How does a small helical protein grip a surface where acidic side chains crowd beside an aromatic ring? Charged groups are costly to strip of water, yet covering the ring means approaching them. Our target, a lipoyl-binding domain-containing protein from Bacillota, poses this problem for an 81-residue minibinder.

Target sequence: MNIMLKNIEMPKLSPKSDDYFFGTWKKQPGDQIKKGDPLFEVETEKVISEVPSDFAGVLKEQKVSEGDPISVGDVVATIEVDE

Starting binder sequence: NNYESNLSEEEKAEIIRRVRGLIEKKKPEKTIVEYFKMLAKRNKMSKLDIFEIAGSLGAAIRENGYSDSLKDALAAVWKDQ

Here is the predicted structure of the unmutated complex.
Amino acid sequence: MNIMLKNIEMPKLSPKSDDYFFGTWKKQPGDQIKKGDPLFEVETEKVISEVPSDFAGVLKEQKVSEGDPISVGDVVATIEVDE
Amino acid sequence: NNYESNLSEEEKAEIIRRVRGLIEKKKPEKTIVEYFKMLAKRNKMSKLDIFEIAGSLGAAIRENGYSDSLKDALAAVWKDQ
Repeated sequence: MNIMLKNIEMPKLSPKSDDYFFGTWKKQPGDQIKKGDPLFEVETEKVISEVPSDFAGVLKEQKVSEGDPISVGDVVATIEVDE
Repeated sequence: NNYESNLSEEEKAEIIRRVRGLIEKKKPEKTIVEYFKMLAKRNKMSKLDIFEIAGSLGAAIRENGYSDSLKDALAAVWKDQ
């Protein structure tokens, strides 16, 4: 069995902005994640947006926290996936 | 109008909790101020709301090693509205 660590990057959510404030984690380190589960929220002056996971696995590390400025492409977490 | 709140008590408490969380995590002052500016704009906070919330954070600010300049900067956010 092979275990892979994958970086979770902030995705492109809108053609209008690449910059957000990190909001809330919906998963904690050690939590099992299914594909499509809510992973975290991000915020702007207009909206709070939920970001789902593209991967199934175990959340290993949160690299950002509430209020941190983040941009599209920033690594926000690592997830352990099984092949 | 400057003396009217635009927030429910529940909304005030939630905003206080979020900003206090950043203070307790010892985030940079600039991060805290910019986040508060974002919240102030999104929630259409009045000058009264801004002053009340900045005031309520005074203890957390002192307890977490910030200077009074952070409290003053939070209060000054009304100028960006």

On the target, the ring is F21 and the acids are E43, E45, E66 and D68. All structures and binding changes here come from a model's assessment of each variant's interface, so they are computed rather than measured. Each variant is built on, and compared with, the best binder so far, the incumbent. Substitutions are always in the binder.

## Variant 1

We begin with K27->N, T31->V, Y35->R and R42->H. K27 and R42 form salt bridges with target D68 and E43, respectively. T31 grazes target P69, while Y35 rests against target F21 and G67 and hydrogen-bonds to E43 and E66.

The predicted effect is strongly negative, and the model cannot place the binder reliably. Losing an aromatic ring and positive charge together is a plausible cause.

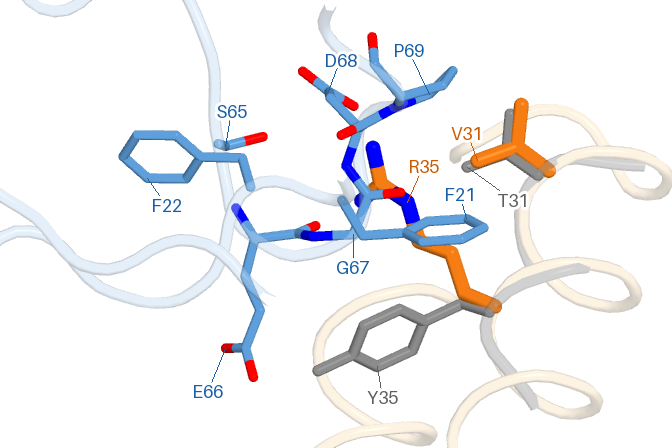
Y35->R and T31->V are overlaid on the earlier pose near target F21, G67 and P69, with old side chains gray, new ones orange and target residues blue. Dashes in these pictures mark polar contacts in a single prediction; the text counts only contacts that most of the models share.

## Variant 2

Next come R18->K, K27->M, E34->I and L39->Y. R18 pairs with target E43 and E66, and K27 with target D68. E34 lies against target F21, and L39 just reaches target E43.

This variant greatly underperforms in silico, with no dependable docking. Lysine may not reproduce arginine's reach across both acids, and methionine cannot form a salt bridge.

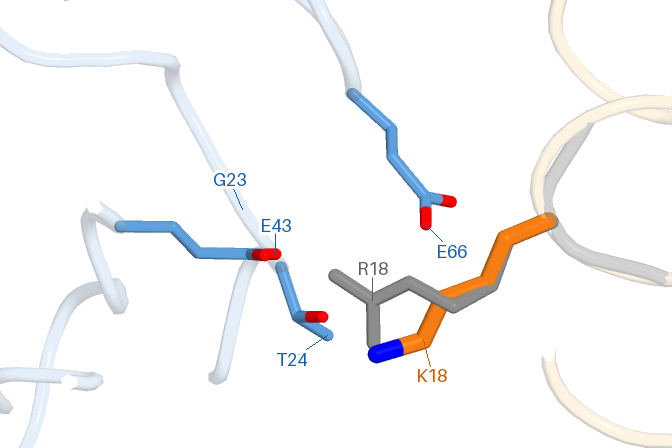
R18->K is overlaid on the earlier pose beside target E43 and E66.

## Variant 3

L22->V and E34->A shorten side chains that touch target E66 and F21, respectively.

Predicted binding is essentially unchanged, so the incumbent stays. V22 only brushes the target, but A34 still meets target F21, and binder K25 now leans on target S65, perhaps compensating.

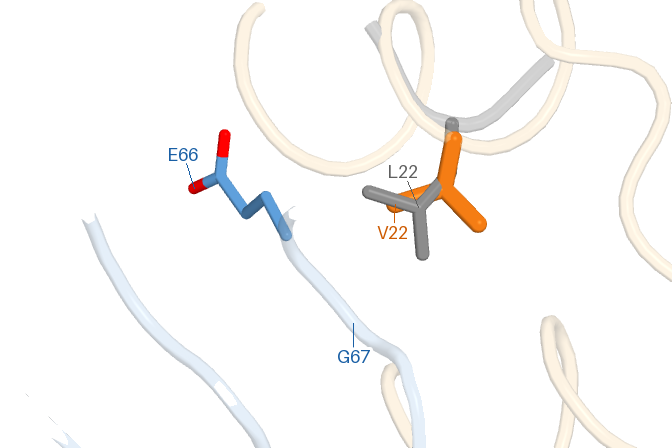
L22->V appears with target E66 and G67.

## Variant 4

Now consider R18->E, L22->K, M38->H and R42->N. Both arginines pair with target E43, L22 touches target E66, and M38 spans target F21 and E43 through E45.

The combination is predicted to impair binding severely, and the binder's position becomes uncertain. Removing both arginines while placing a carboxylate among acids probably contributes.

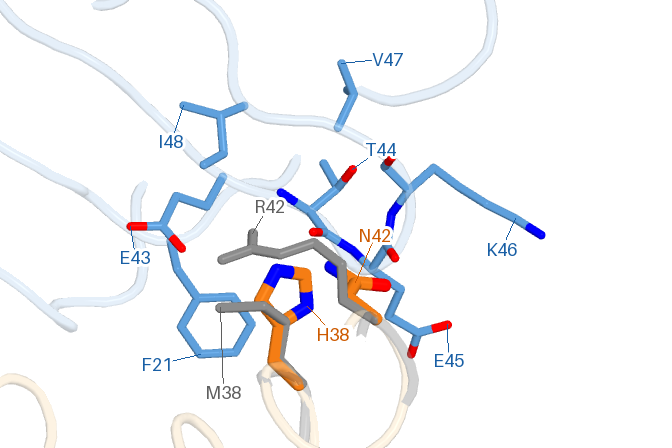
R42->N and M38->H are superimposed on the earlier pose near target F21, E43 and E45.

## Variant 5

R18->M replaces the partner of target E43 and E66, while K27->R changes the loop residue that engages target S65 and D68.

This pair is expected to hurt, and yields no trustworthy geometry. Since position 27 stays positive, the charge lost at 18 is the likelier culprit, though neither substitution is tested alone.

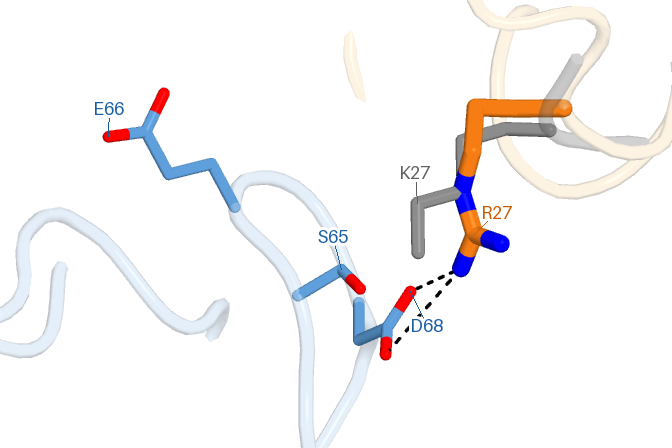
K27->R is shown with target S65, E66 and D68.

## Variant 6

Here we have K25->R and R42->L. K25 skims target S65 and E66. R42 pairs with target E43 and hydrogen-bonds to the backbone of target T44.

The predicted effect is neutral, and neither is kept. L42 lies against target E45, K46 and I48. Binder R25 and R17 gain salt bridges to target D68 and E66, respectively, while binder R18 loses its bridge to the latter. Gains and losses may roughly cancel.

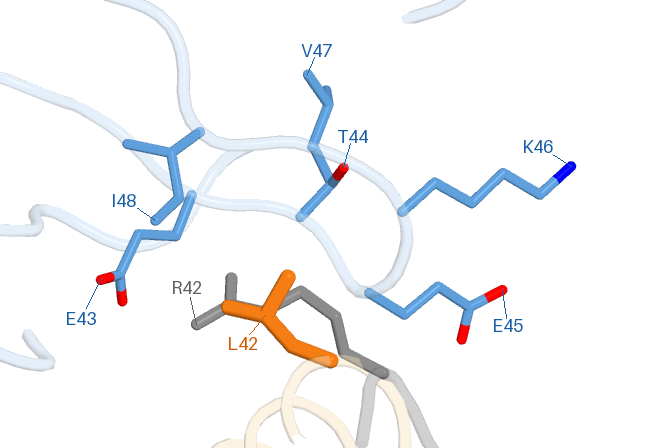
R42->L is shown beside target E43 through I48.

## Variant 7

R18->L and Y35->R alter residues that both engage target E43 and E66, with Y35 also covering target F21.

The variant underperforms heavily in silico, leaving no reliable complex to inspect. Net charge is preserved, which suggests that the placement of the charge, the ring, or both matter.

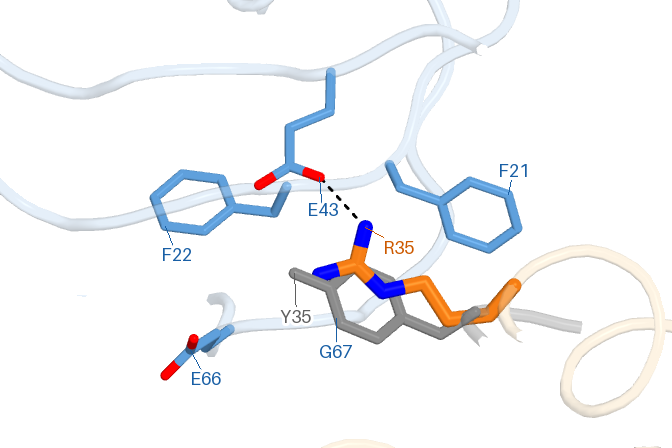
Y35->R appears with target F21, E43, E66 and G67.

## Variant 8

Take T31->N and S56->G. T31, in helix 2, lightly touches target G67 and P69. S56, in helix 3, has no persistent target contact.

Together they are predicted to improve binding greatly, giving us a new incumbent. N31 settles against target P69, and binder R42 adds packing against target E43. A closer fit of helix 2 may be responsible, but an indirect contribution from binder G56 is also possible.

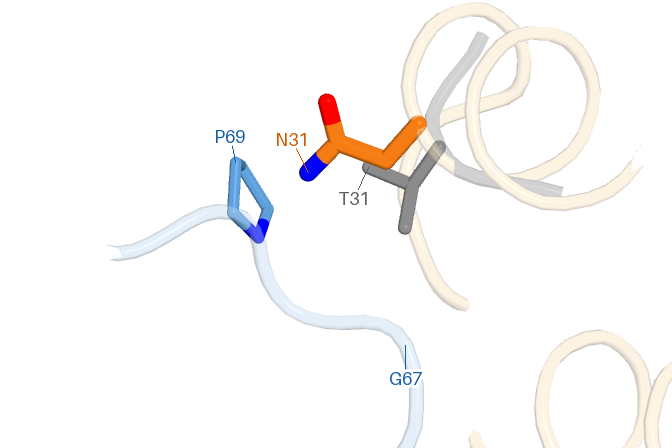
T31->N is shown with target G67 and P69.

## Variant 9

L22->K puts a charge where leucine meets target E66 and G67, and E34->F puts a ring where glutamate meets target F21.

The predicted effect is sharply negative, with no convincing placement. Both look complementary on paper, but lysine may fit poorly, or the ring may lack room.

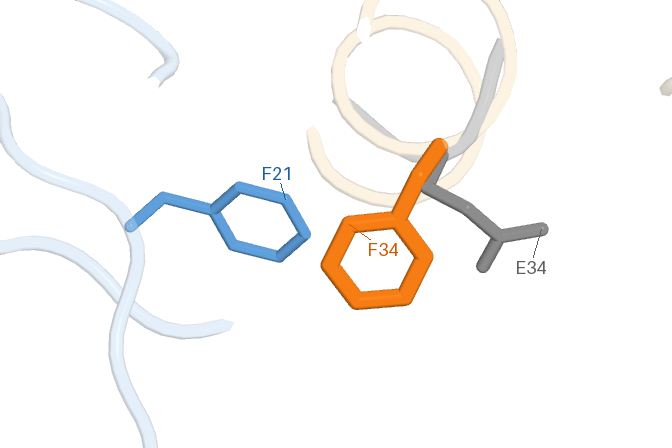
E34->F is overlaid on the earlier pose beside target F21.

## Variant 10

With R18->T and E34->W, we change the arginine bridging target E43 and E66 and the glutamate beside target F21.

These substitutions are expected to hurt considerably. The model offers no firm arrangement, so lost salt bridges and excess bulk remain only plausible explanations.

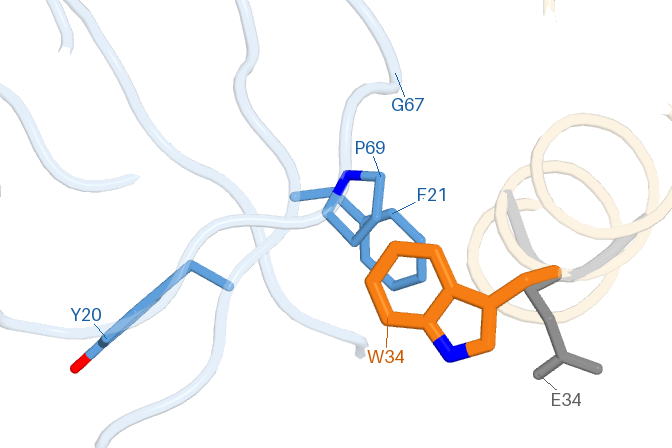
E34->W is superimposed on the earlier pose near target Y20, F21 and P69.

## Variant 11

Now come Y35->L and K41->R. Y35 touches target F21 and G67 and hydrogen-bonds to target E66, while K41 pairs with target E45.

In silico, this variant underperforms by a wide margin. R41 retains the salt bridge, and L35 keeps the packing partners without the hydrogen bond. Binder R18 and R42 both lose some packing, so leucine may support the interface less well than a flat ring.

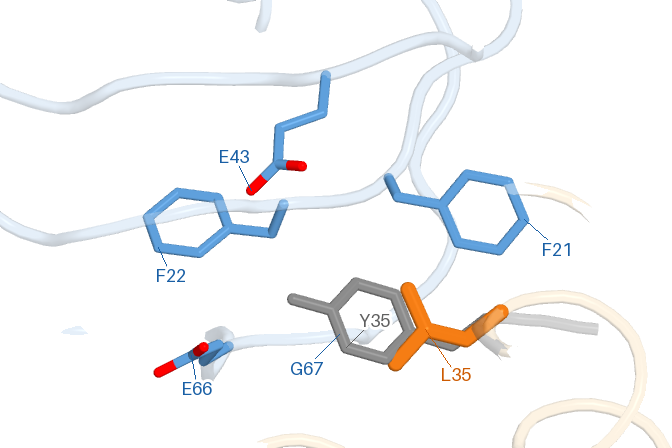
Y35->L appears with target F21, E66 and G67.

## Variant 12

L22->N makes the residue against target E66 and G67 polar. S69->E changes a helix 4 position with no lasting target contact.

The predicted effect is positive, and this becomes the incumbent. Binder N22 and K27 both hydrogen-bond to the backbone of target E66. Those bonds may outweigh two apparent costs at that same acid: binder Y35 loses its hydrogen bond, and binder E14 brings a like charge close. The share due to binder E69 is unknown.

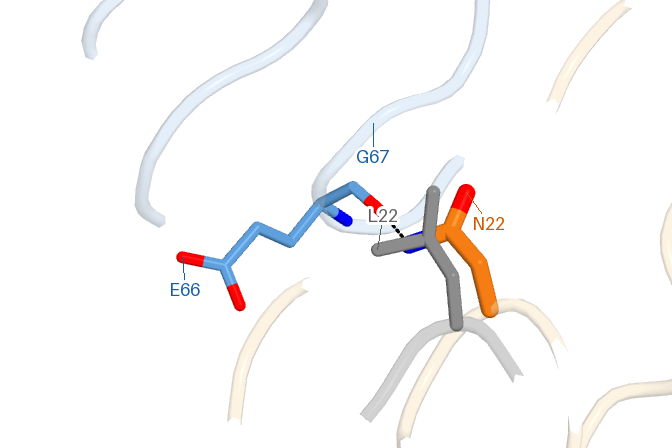
L22->N is shown with target E66 and G67.

## Variant 13

Consider N22->Y, K25->Y, E34->L and K41->Y. The outgoing residues contact the target at the E66 backbone, S65, F21 and E45, respectively.

The set is predicted to impair binding substantially, and no reliable docking emerges. Bulky rings may crowd the site while sacrificing polar interactions.

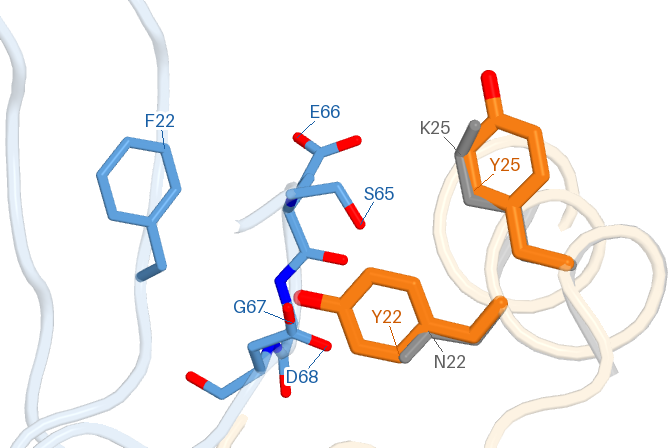
N22->Y and K25->Y are overlaid on the earlier pose near target S65 through D68.

## Variant 14

N22->A and E34->A trim the amide bonded to the target's E66 backbone and the glutamate against target F21.

The predicted effect is large and negative. A34 keeps its contact, but A22 hardly reaches target E66, which also loses its bonds to binder R18 and K27. Because E34->A is tolerated in variant 3, position 22 seems the likelier cause, although the backgrounds differ.

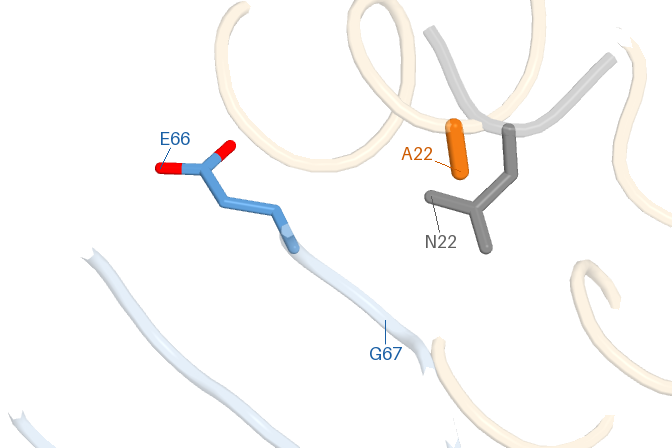
N22->A appears beside target E66 and G67.

## Variant 15

Here the substitutions are E9->P, N22->L, Y35->F and K71->L. N22 bonds to the target's E66 backbone, and Y35 rests on target F21 and G67. Neither E9 nor K71 consistently touches the target.

This variant outperforms the incumbent in silico and replaces it. L22 again nestles against target E66 and G67, and F35 preserves the ring contacts, suggesting that the hydroxyl is dispensable. Binder E14 no longer sits near target E66, which may ease repulsion, although the bonds to that residue's backbone disappear. No single substitution can claim the gain.

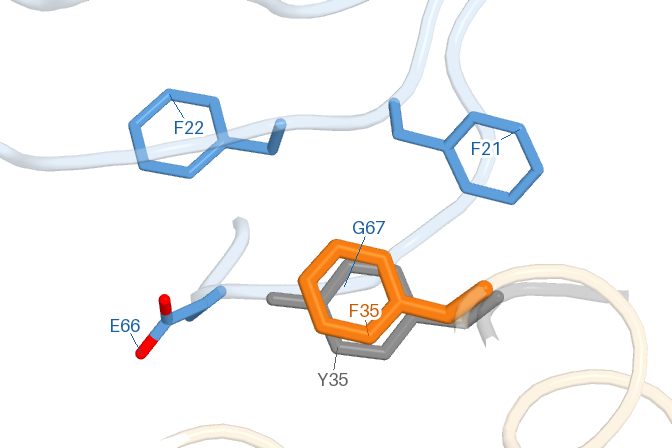
Y35->F is shown with target F21, E66 and G67.

## Variant 16

L22->Y adds a ring where leucine touches target E66 and G67, while F35->M removes the ring against target F21 and G67.

The exchange is expected to hurt badly, and the binder has no assured position. Tyrosine may be too large at 22, and flexible methionine a poor stand-in at 35.

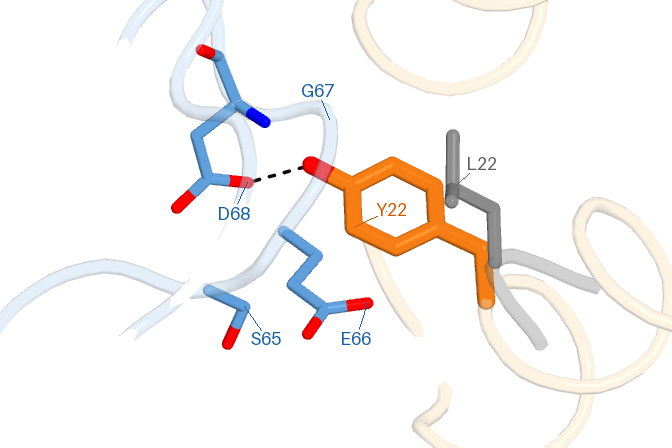
L22->Y appears with target S65 through D68.

## Variant 17

Now take L22->S, N31->L, M38->Y and R42->M. On the target, L22 meets E66 and G67, N31 meets P69, M38 spans F21 and E43 through E45, and R42 pairs with E43.

The variant markedly underperforms in silico, without a credible docked structure. Disturbing so much of the binding face may leave too little to compensate.

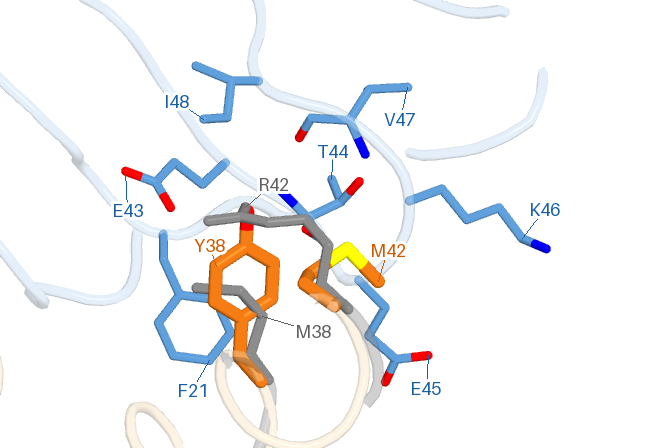
M38->Y and R42->M are overlaid on the earlier pose near target F21, E43, E45 and I48.

## What the predictions favor

The overall best is variant 15, which carries E9->P, T31->N, Y35->F, S56->G, S69->E and K71->L relative to the start. Its interface is confidently modelled, and it far outperforms the starting binder in silico.

Final binder sequence: NNYESNLSPEEKAEIIRRVRGLIEKKKPEKNIVEFFKMLAKRNKMSKLDIFEIAGGLGAAIRENGYSDELLDALAAVWKDQ

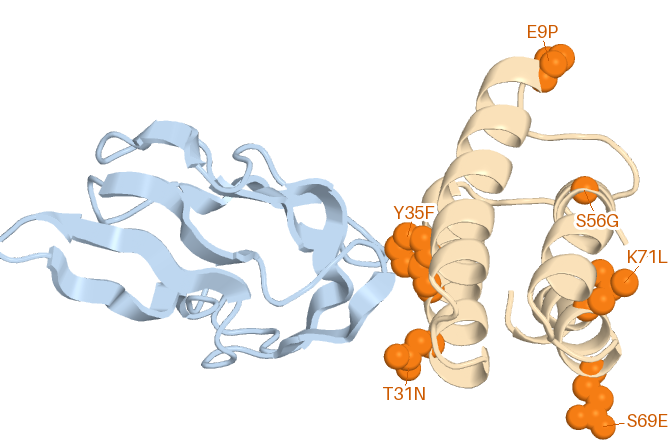
The whole complex shows the target in pale blue and the binder in pale orange, with side chains that differ from the start as orange spheres.

The predictions favor a nonpolar center bordered by well-placed positive charges. In the center, an aromatic ring at binder position 35 and methionine at 38 cover target F21, while binder N31, best kept with its companion G56, meets target P69. Around them, binder R18 pairs with target E43 and E66, and binder K27, K41 and R42 pair with target D68, E45 and E43, respectively. Leucine can stand in at 42, at least alongside K25->R. Binder position 22 suits a medium-sized side chain, either leucine for packing or asparagine for a backbone hydrogen bond.

The predictions disfavor variants that replace binder R18, remove the ring at 35, put lysine, tyrosine or a very small residue at 22, or add hydrophobic bulk at 34. Since every variant combines substitutions, these preferences are inferences from recurring patterns.